Side-chain replacements in a minibinder against adhesin YadA

An exposed β-strand offers a binder a row of backbone hydrogen-bonding groups, but the side chains that flank them must also be accommodated. In this segment of the bacterial adhesin YadA, the last strand placed polar and charged residues on one face and largely hydrophobic ones on the other. All structures and effects described here were predicted, and none rests on a binding measurement.

Target sequence: MKNGLASQAALSGLFQPYNVGSLNLSTAVGGYKSKTALAVGSGYRFNENVAAKAGVAVSTNGGSATYNVGLNFEW

Starting binder, 74 residues: SPTINIDDTITFDVDKNGIRTITIDTRIVIRDDKGVRVILMRRVYTEPADAESNAAIVARAVRRSTAIAIAAAN

This is the structural model for those sequences.
Amino acid sequence: MKNGLASQAALSGLFQPYNVGSLNLSTAVGGYKSKTALAVGSGYRFNENVAAKAGVAVSTNGGSATYNVGLNFEW
Amino acid sequence: SPTINIDDTITFDVDKNGIRTITIDTRIVIRDDKGVRVILMRRVYTEPADAESNAAIVARAVRRSTAIAIAAAN
Repeated sequence: MKNGLASQAALSGLFQPYNVGSLNLSTAVGGYKSKTALAVGSGYRFNENVAAKAGVAVSTNGGSATYNVGLNFEW
Repeated sequence: SPTINIDDTITFDVDKNGIRTITIDTRIVIRDDKGVRVILMRRVYTEPADAESNAAIVARAVRRSTAIAIAAAN
């Protein structure tokens, strides 16, 4: 089983970037069965067409790191 | 309005022998007037933990998923 399920749950809790030109910073907590994970991430909307986000999560048990990068294109 | 969302999730796990397992989960969602297309991909491989930086692996994964998304959107 992948160690990242709690981490993915935490990453899904991060806020999306809403405003053009603004950088957000968010944190979240996620859980799966007996594991807890903490996530921190940031997102930025460059204009009405492009946004990006990145985050990292670690579980309370340690031993692995999970990273997320997201890109959004709209037109 | 058409959209493309690309999401890469990369997990690094290093064992006691210095061998790193890399798991790359990619989700690409393309929405346009034809509907919604979803591409799900997973790659898992191992290598010595010092073969390449985690940052380089992430950057390469993002470039690959972006290229796939652009090709699929056509």

The binder's first strand paired with target residues Ala65 to Trp75, and its helix reached target Val69. Each round modified the parent sequence, meaning the best design so far, and was compared with it. Replacements were carried forward only where stated.

Round 1 tested D8N in the first strand, where binder Asp8 made backbone hydrogen bonds to target Asn68 and Val69. The modelled interaction was essentially unchanged. Asn8 kept these bonds, which suggested that the charge mattered little here.

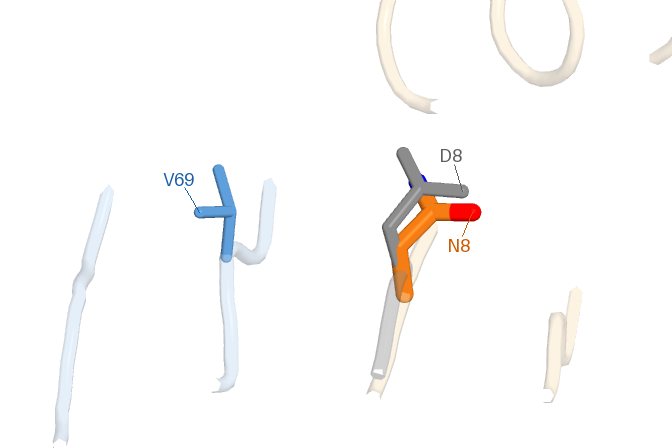
D8N beside target Val69, with the old side chain in gray, the new one in orange and the target in blue. In every panel, a dashed line is a polar contact in that particular model; the description keeps to bonds found in a majority of the models.

In round 2, T23K replaced a second-strand threonine that only grazed target Lys2. The modelled interaction stayed about as strong. The new lysine found no lasting partner on the target, consistent with a peripheral position.

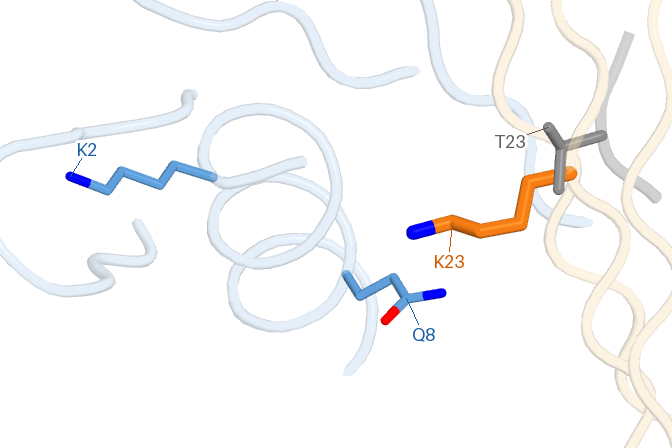
T23K with target Lys2 and Gln8.

Round 3 introduced T9N, at a first-strand threonine that rested against target Gln8. The modelled interaction became much stronger, and this design became the parent sequence. Asn9 hydrogen-bonded to target Asn68, probably because two amides can offer each other a donor and an acceptor. The gain came despite losses nearby, including the backbone bond from binder Phe12 to target Ala65.

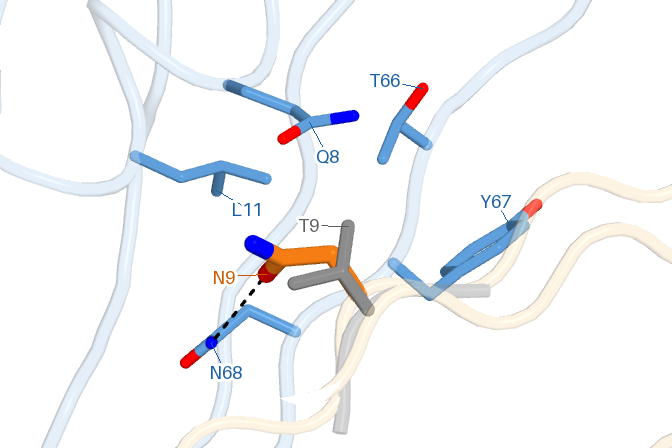
T9N among target Gln8, Leu11, Thr66, Tyr67 and Asn68.

Round 4 combined T3S+D8N+I10G in the first strand. Binder Thr3 lay against target Glu74, while Asp8 and Ile10 paired through their backbones with target Val69 and Tyr67. A stronger modelled interaction resulted, and all three replacements entered the parent sequence. These contacts persisted, binder Val58 reached target Val69, and binder Thr11 exchanged its hydrogen bond to target Thr66 for packing. No single replacement could be credited, although D8N alone had been neutral earlier.

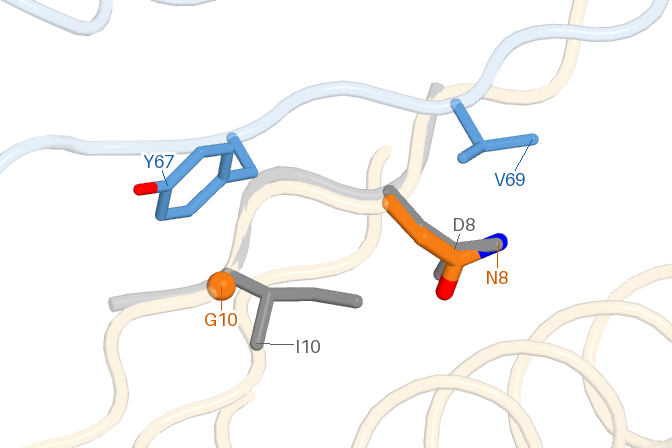
I10G and D8N with target Tyr67 and Val69.

Round 5 tried S1L+I4W+N8Q. Binder Ser1 brushed target Trp75, Ile4 lay against target Phe73 and Trp75, and Asn8 paired with target Val69. The modelled interaction weakened greatly. Leu1 gained a backbone bond to Trp75, Trp4 kept both aromatic neighbours, and the new glutamine bonded to target Tyr67. However, binder Asn5, Asp13 and Asp25 lost their hydrogen bonds to target Asn72, Ser64 and Gln8, perhaps because the added bulk shifted the binder.

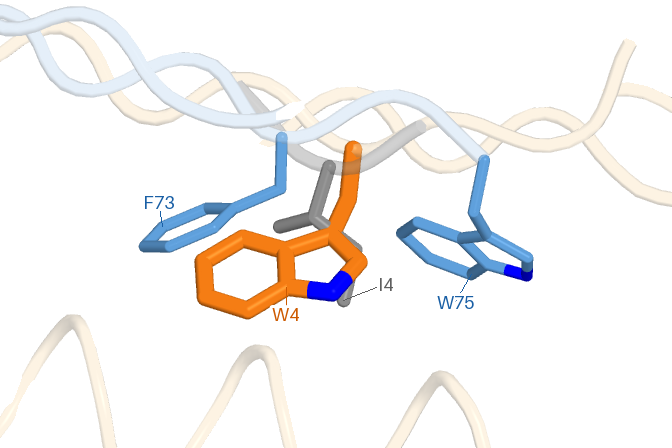
I4W with target Phe73 and Trp75, the old binder overlaid on the new pose.

In round 6, G10I+V58I+T66V altered the glycine paired with target Tyr67 and two binder helix residues: Val58, which touched target Val69, and Thr66, which just reached target Leu71. The modelled interaction got weaker. Ile10 and Val66 made their predecessors' contacts, Ile58 moved onto Tyr67, and binder Asp13 lost its bond to target Ser64. Altered helix packing was a possible cause, but was not tested separately.

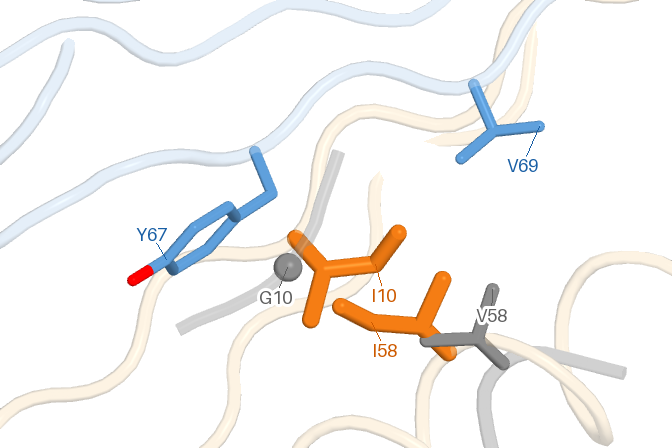
G10I and V58I near target Tyr67 and Val69.

Round 7 made the replacement F12I, where the binder's phenyl ring leaned on target Tyr67. There was no appreciable change in the modelled interaction. Ile12 held no persistent target contact, while binder Thr66 now met target Phe73. The ring contact therefore seemed dispensable, or readily offset.

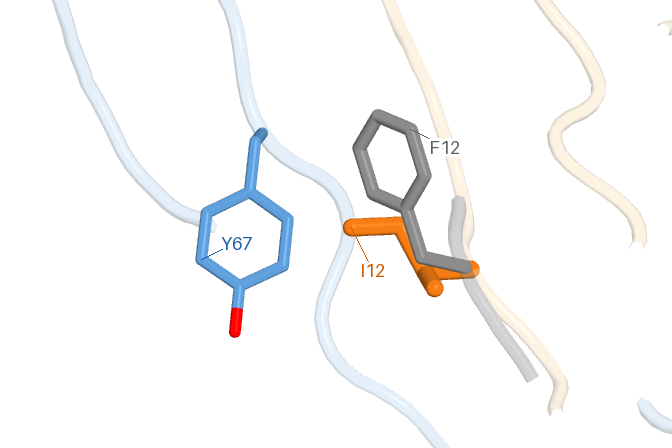
F12I beside target Tyr67.

Round 8 examined P2W+S3L+D13T. Binder Pro2 sat against target Trp75, Ser3 touched target Glu74, and Asp13 hydrogen-bonded to target Ser64. The modelled interaction was far weaker. Trp2 and Leu3 retained the same partners, whereas Thr13 only skimmed target Gly63 and Ser64. Either the missing bond or the bulk near the binder's amino terminus could have contributed.

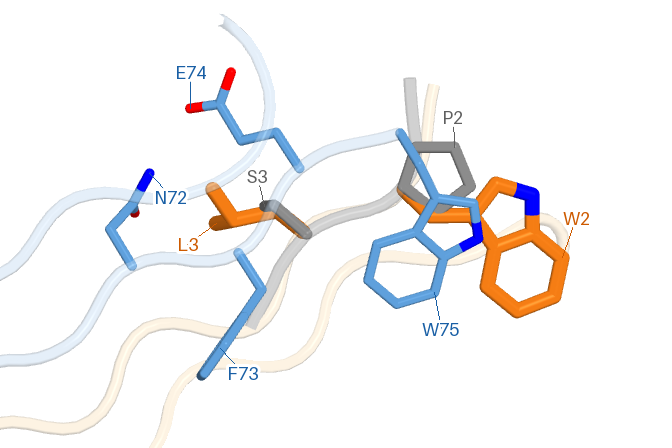
P2W and S3L with target Asn72 to Trp75, the old binder overlaid on the new pose.

Round 9 applied P2I+D7A+N9E. Besides the proline against target Trp75, this changed binder Asp7, which formed a salt bridge with target Lys53, and Asn9, which like Asp7 hydrogen-bonded to target Asn68. The modelled interaction weakened sharply. Ile2 kept the proline's contacts, but Ala7 could make neither polar link, and Glu9 lay against target Thr66 instead. Loss of this polar cluster was a plausible explanation, though the three effects were not separated.

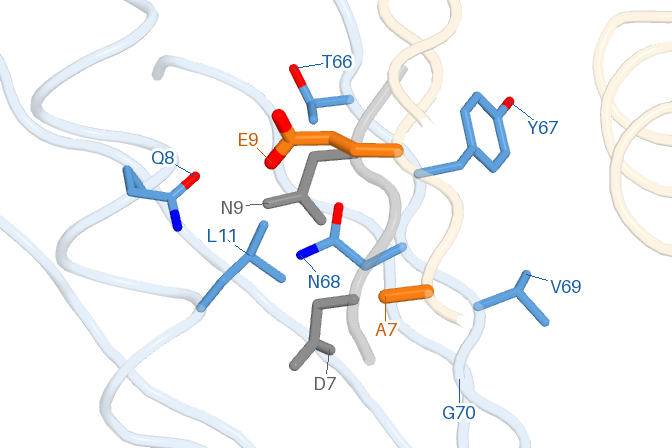
N9E and D7A with target Gln8, Leu11 and Thr66 to Gly70.

In round 10, I6Y+V58I+T66F enlarged three binder residues. Ile6 paired with the backbone of target Leu71, Val58 touched target Val69, and Thr66 grazed Leu71. The result was a much weaker modelled interaction. Tyr6 packed against target Leu71 and Phe73, Phe66 against Phe73, and Ile58 against target Tyr67. These contacts did not explain the decline, although crowding between the binder's strand and helix was conceivable.

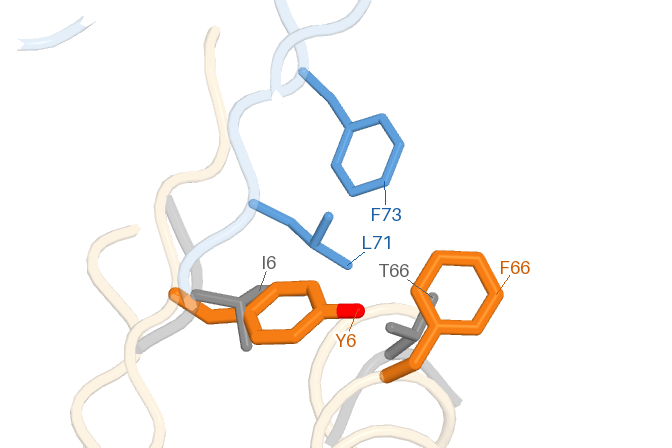
I6Y and T66F with target Leu71 and Phe73.

Round 11 tested D7Y alone, at the aspartate linked to target Lys53 and Asn68. The modelled interaction became far weaker. Tyr7 made only glancing contacts with these residues and their neighbours. A large neutral ring apparently could not stand in for a compact carboxylate beside the lysine, a reading that also fitted the earlier alanine variant.

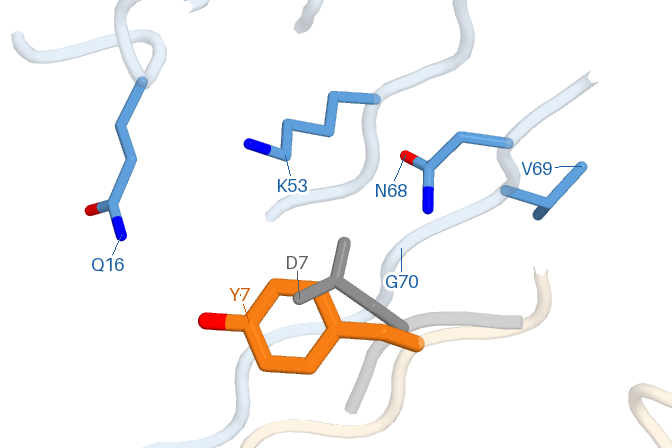
D7Y among target Gln16, Lys53, Asn68, Val69 and Gly70.

Round 12 brought together S3I+I6W+V62W. Binder Ser3 touched target Glu74, Ile6 paired with target Leu71, and Val62 in the helix covered target Val69 and Leu71. The modelled interaction lost much of its strength. Ile3 stayed on Glu74, Trp6 packed against Leu71 and target Phe73, and Trp62 added target Gly70. The bonds from binder Asn9 and Asp13 to target Asn68 and Ser64 disappeared, suggesting that the larger side chains disturbed the fit further along the strand.

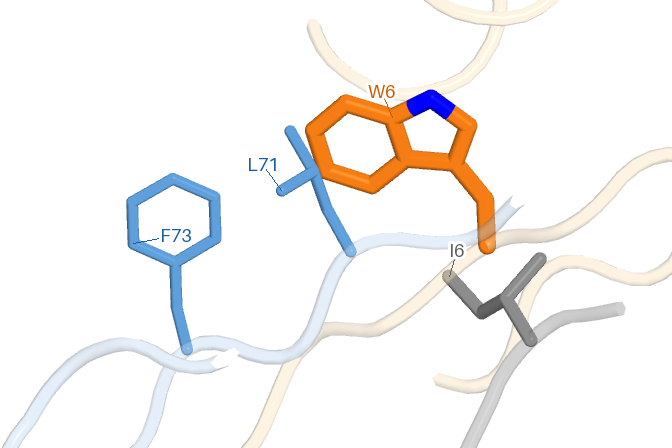
I6W beside target Leu71 and Phe73.

Round 13 changed the binder's amino terminus with S1G+P2K+S3T. Ser1 had brushed target Trp75, Pro2 had rested on it, and Ser3 had touched target Glu74. The modelled interaction came out much weaker. The new residues kept the same contacts, which thus offered no explanation. Glycine and the loss of proline may have made the terminus more flexible.

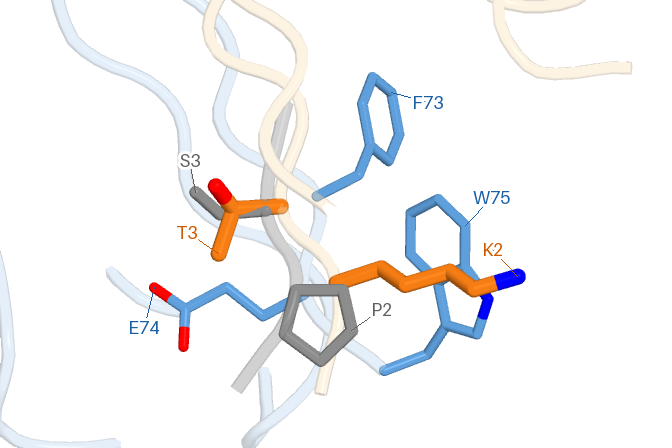
P2K and S3T with target Phe73, Glu74 and Trp75.

In round 14, S3T+N9T+F12I replaced the binder residues that contacted target Glu74, Asn68 and Tyr67, respectively. The modelled interaction weakened. All three partners were retained, with Thr9 both hydrogen-bonding to Asn68 and touching target Gln8. Round 3 made the return to threonine at position 9 a likely contributor, perhaps because a hydroxyl bonded less favorably there than an amide.

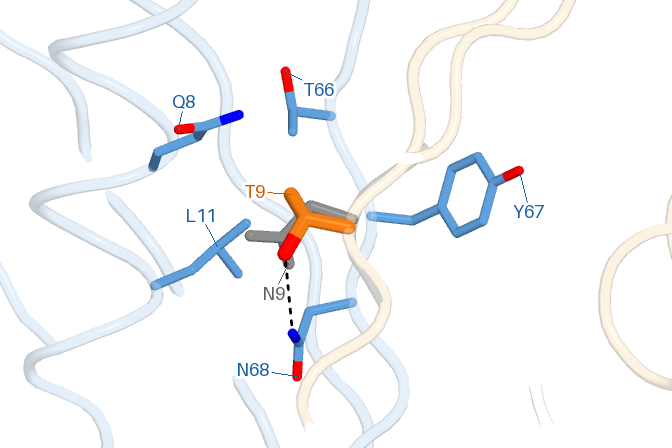
N9T among target Gln8, Leu11, Thr66, Tyr67 and Asn68.

Round 15 introduced G10L, at the glycine whose backbone paired with target Tyr67. The strength of the modelled interaction held about level. Leu10 kept that bond and added no contact, so this position appeared to act through its backbone and did not require glycine.

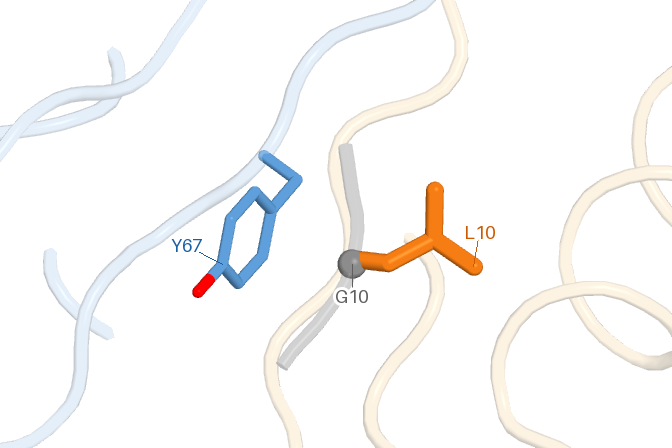
G10L beside target Tyr67.

Round 16 tested S3L by itself, at the serine lying against target Glu74. This left the modelled interaction much weaker. Leu3 still touched Glu74, and hydrogen bonds were even gained elsewhere, so the contacts did not account for the result. A bulky nonpolar group may have hindered hydration of the carboxylate or displaced the strand. The same effect could have contributed in rounds 8 and 12.

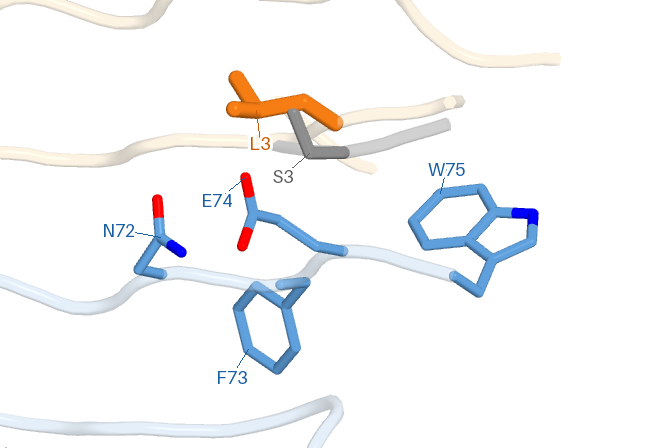
S3L with target Asn72 to Trp75, the old binder overlaid on the new pose.

The best design overall arose in round 4 and carried T3S+D8N+T9N+I10G. Its modelled interaction was much stronger than that of the starting binder.

Final binder: SPSINIDNNGTFDVDKNGIRTITIDTRIVIRDDKGVRVILMRRVYTEPADAESNAAIVARAVRRSTAIAIAAAN

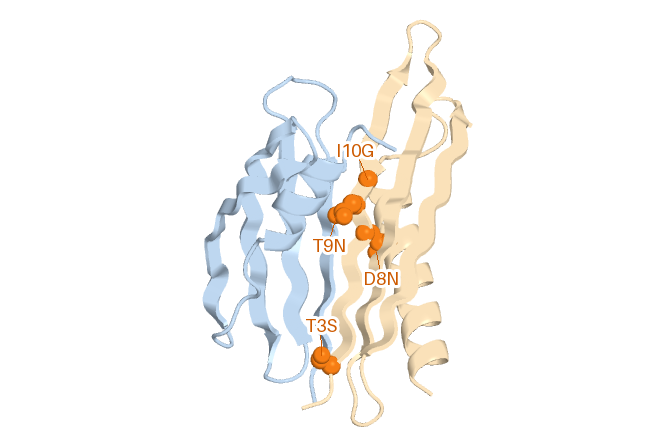
The final complex, with the target in pale blue, the binder in pale orange and the side chains that differ from the start as orange spheres.

The predictions favored a binder strand whose backbone, at positions 2, 4, 6, 8 and 10, paired with target Trp75, Phe73, Leu71, Val69 and Tyr67, with compact polar side chains in between. Single replacements gave the clearest support to binder Asn9 facing target Asn68, Asp7 facing target Lys53 and Asn68, and serine over leucine at position 3 beside target Glu74. On the hydrophobic face, the favored design kept moderately sized binder residues, namely Pro2, Ile4, Ile6, Val58 and Val62, although these were varied only in combination. Binder positions 8, 10, 12 and 23 tolerated the single replacements tried.

The predictions disfavored losing the carboxylate at position 7 and placing a bulky nonpolar residue at position 3. They also went against every combination that replaced Pro2 or added large aromatic rings to the hydrophobic face, even where those rings made new contacts.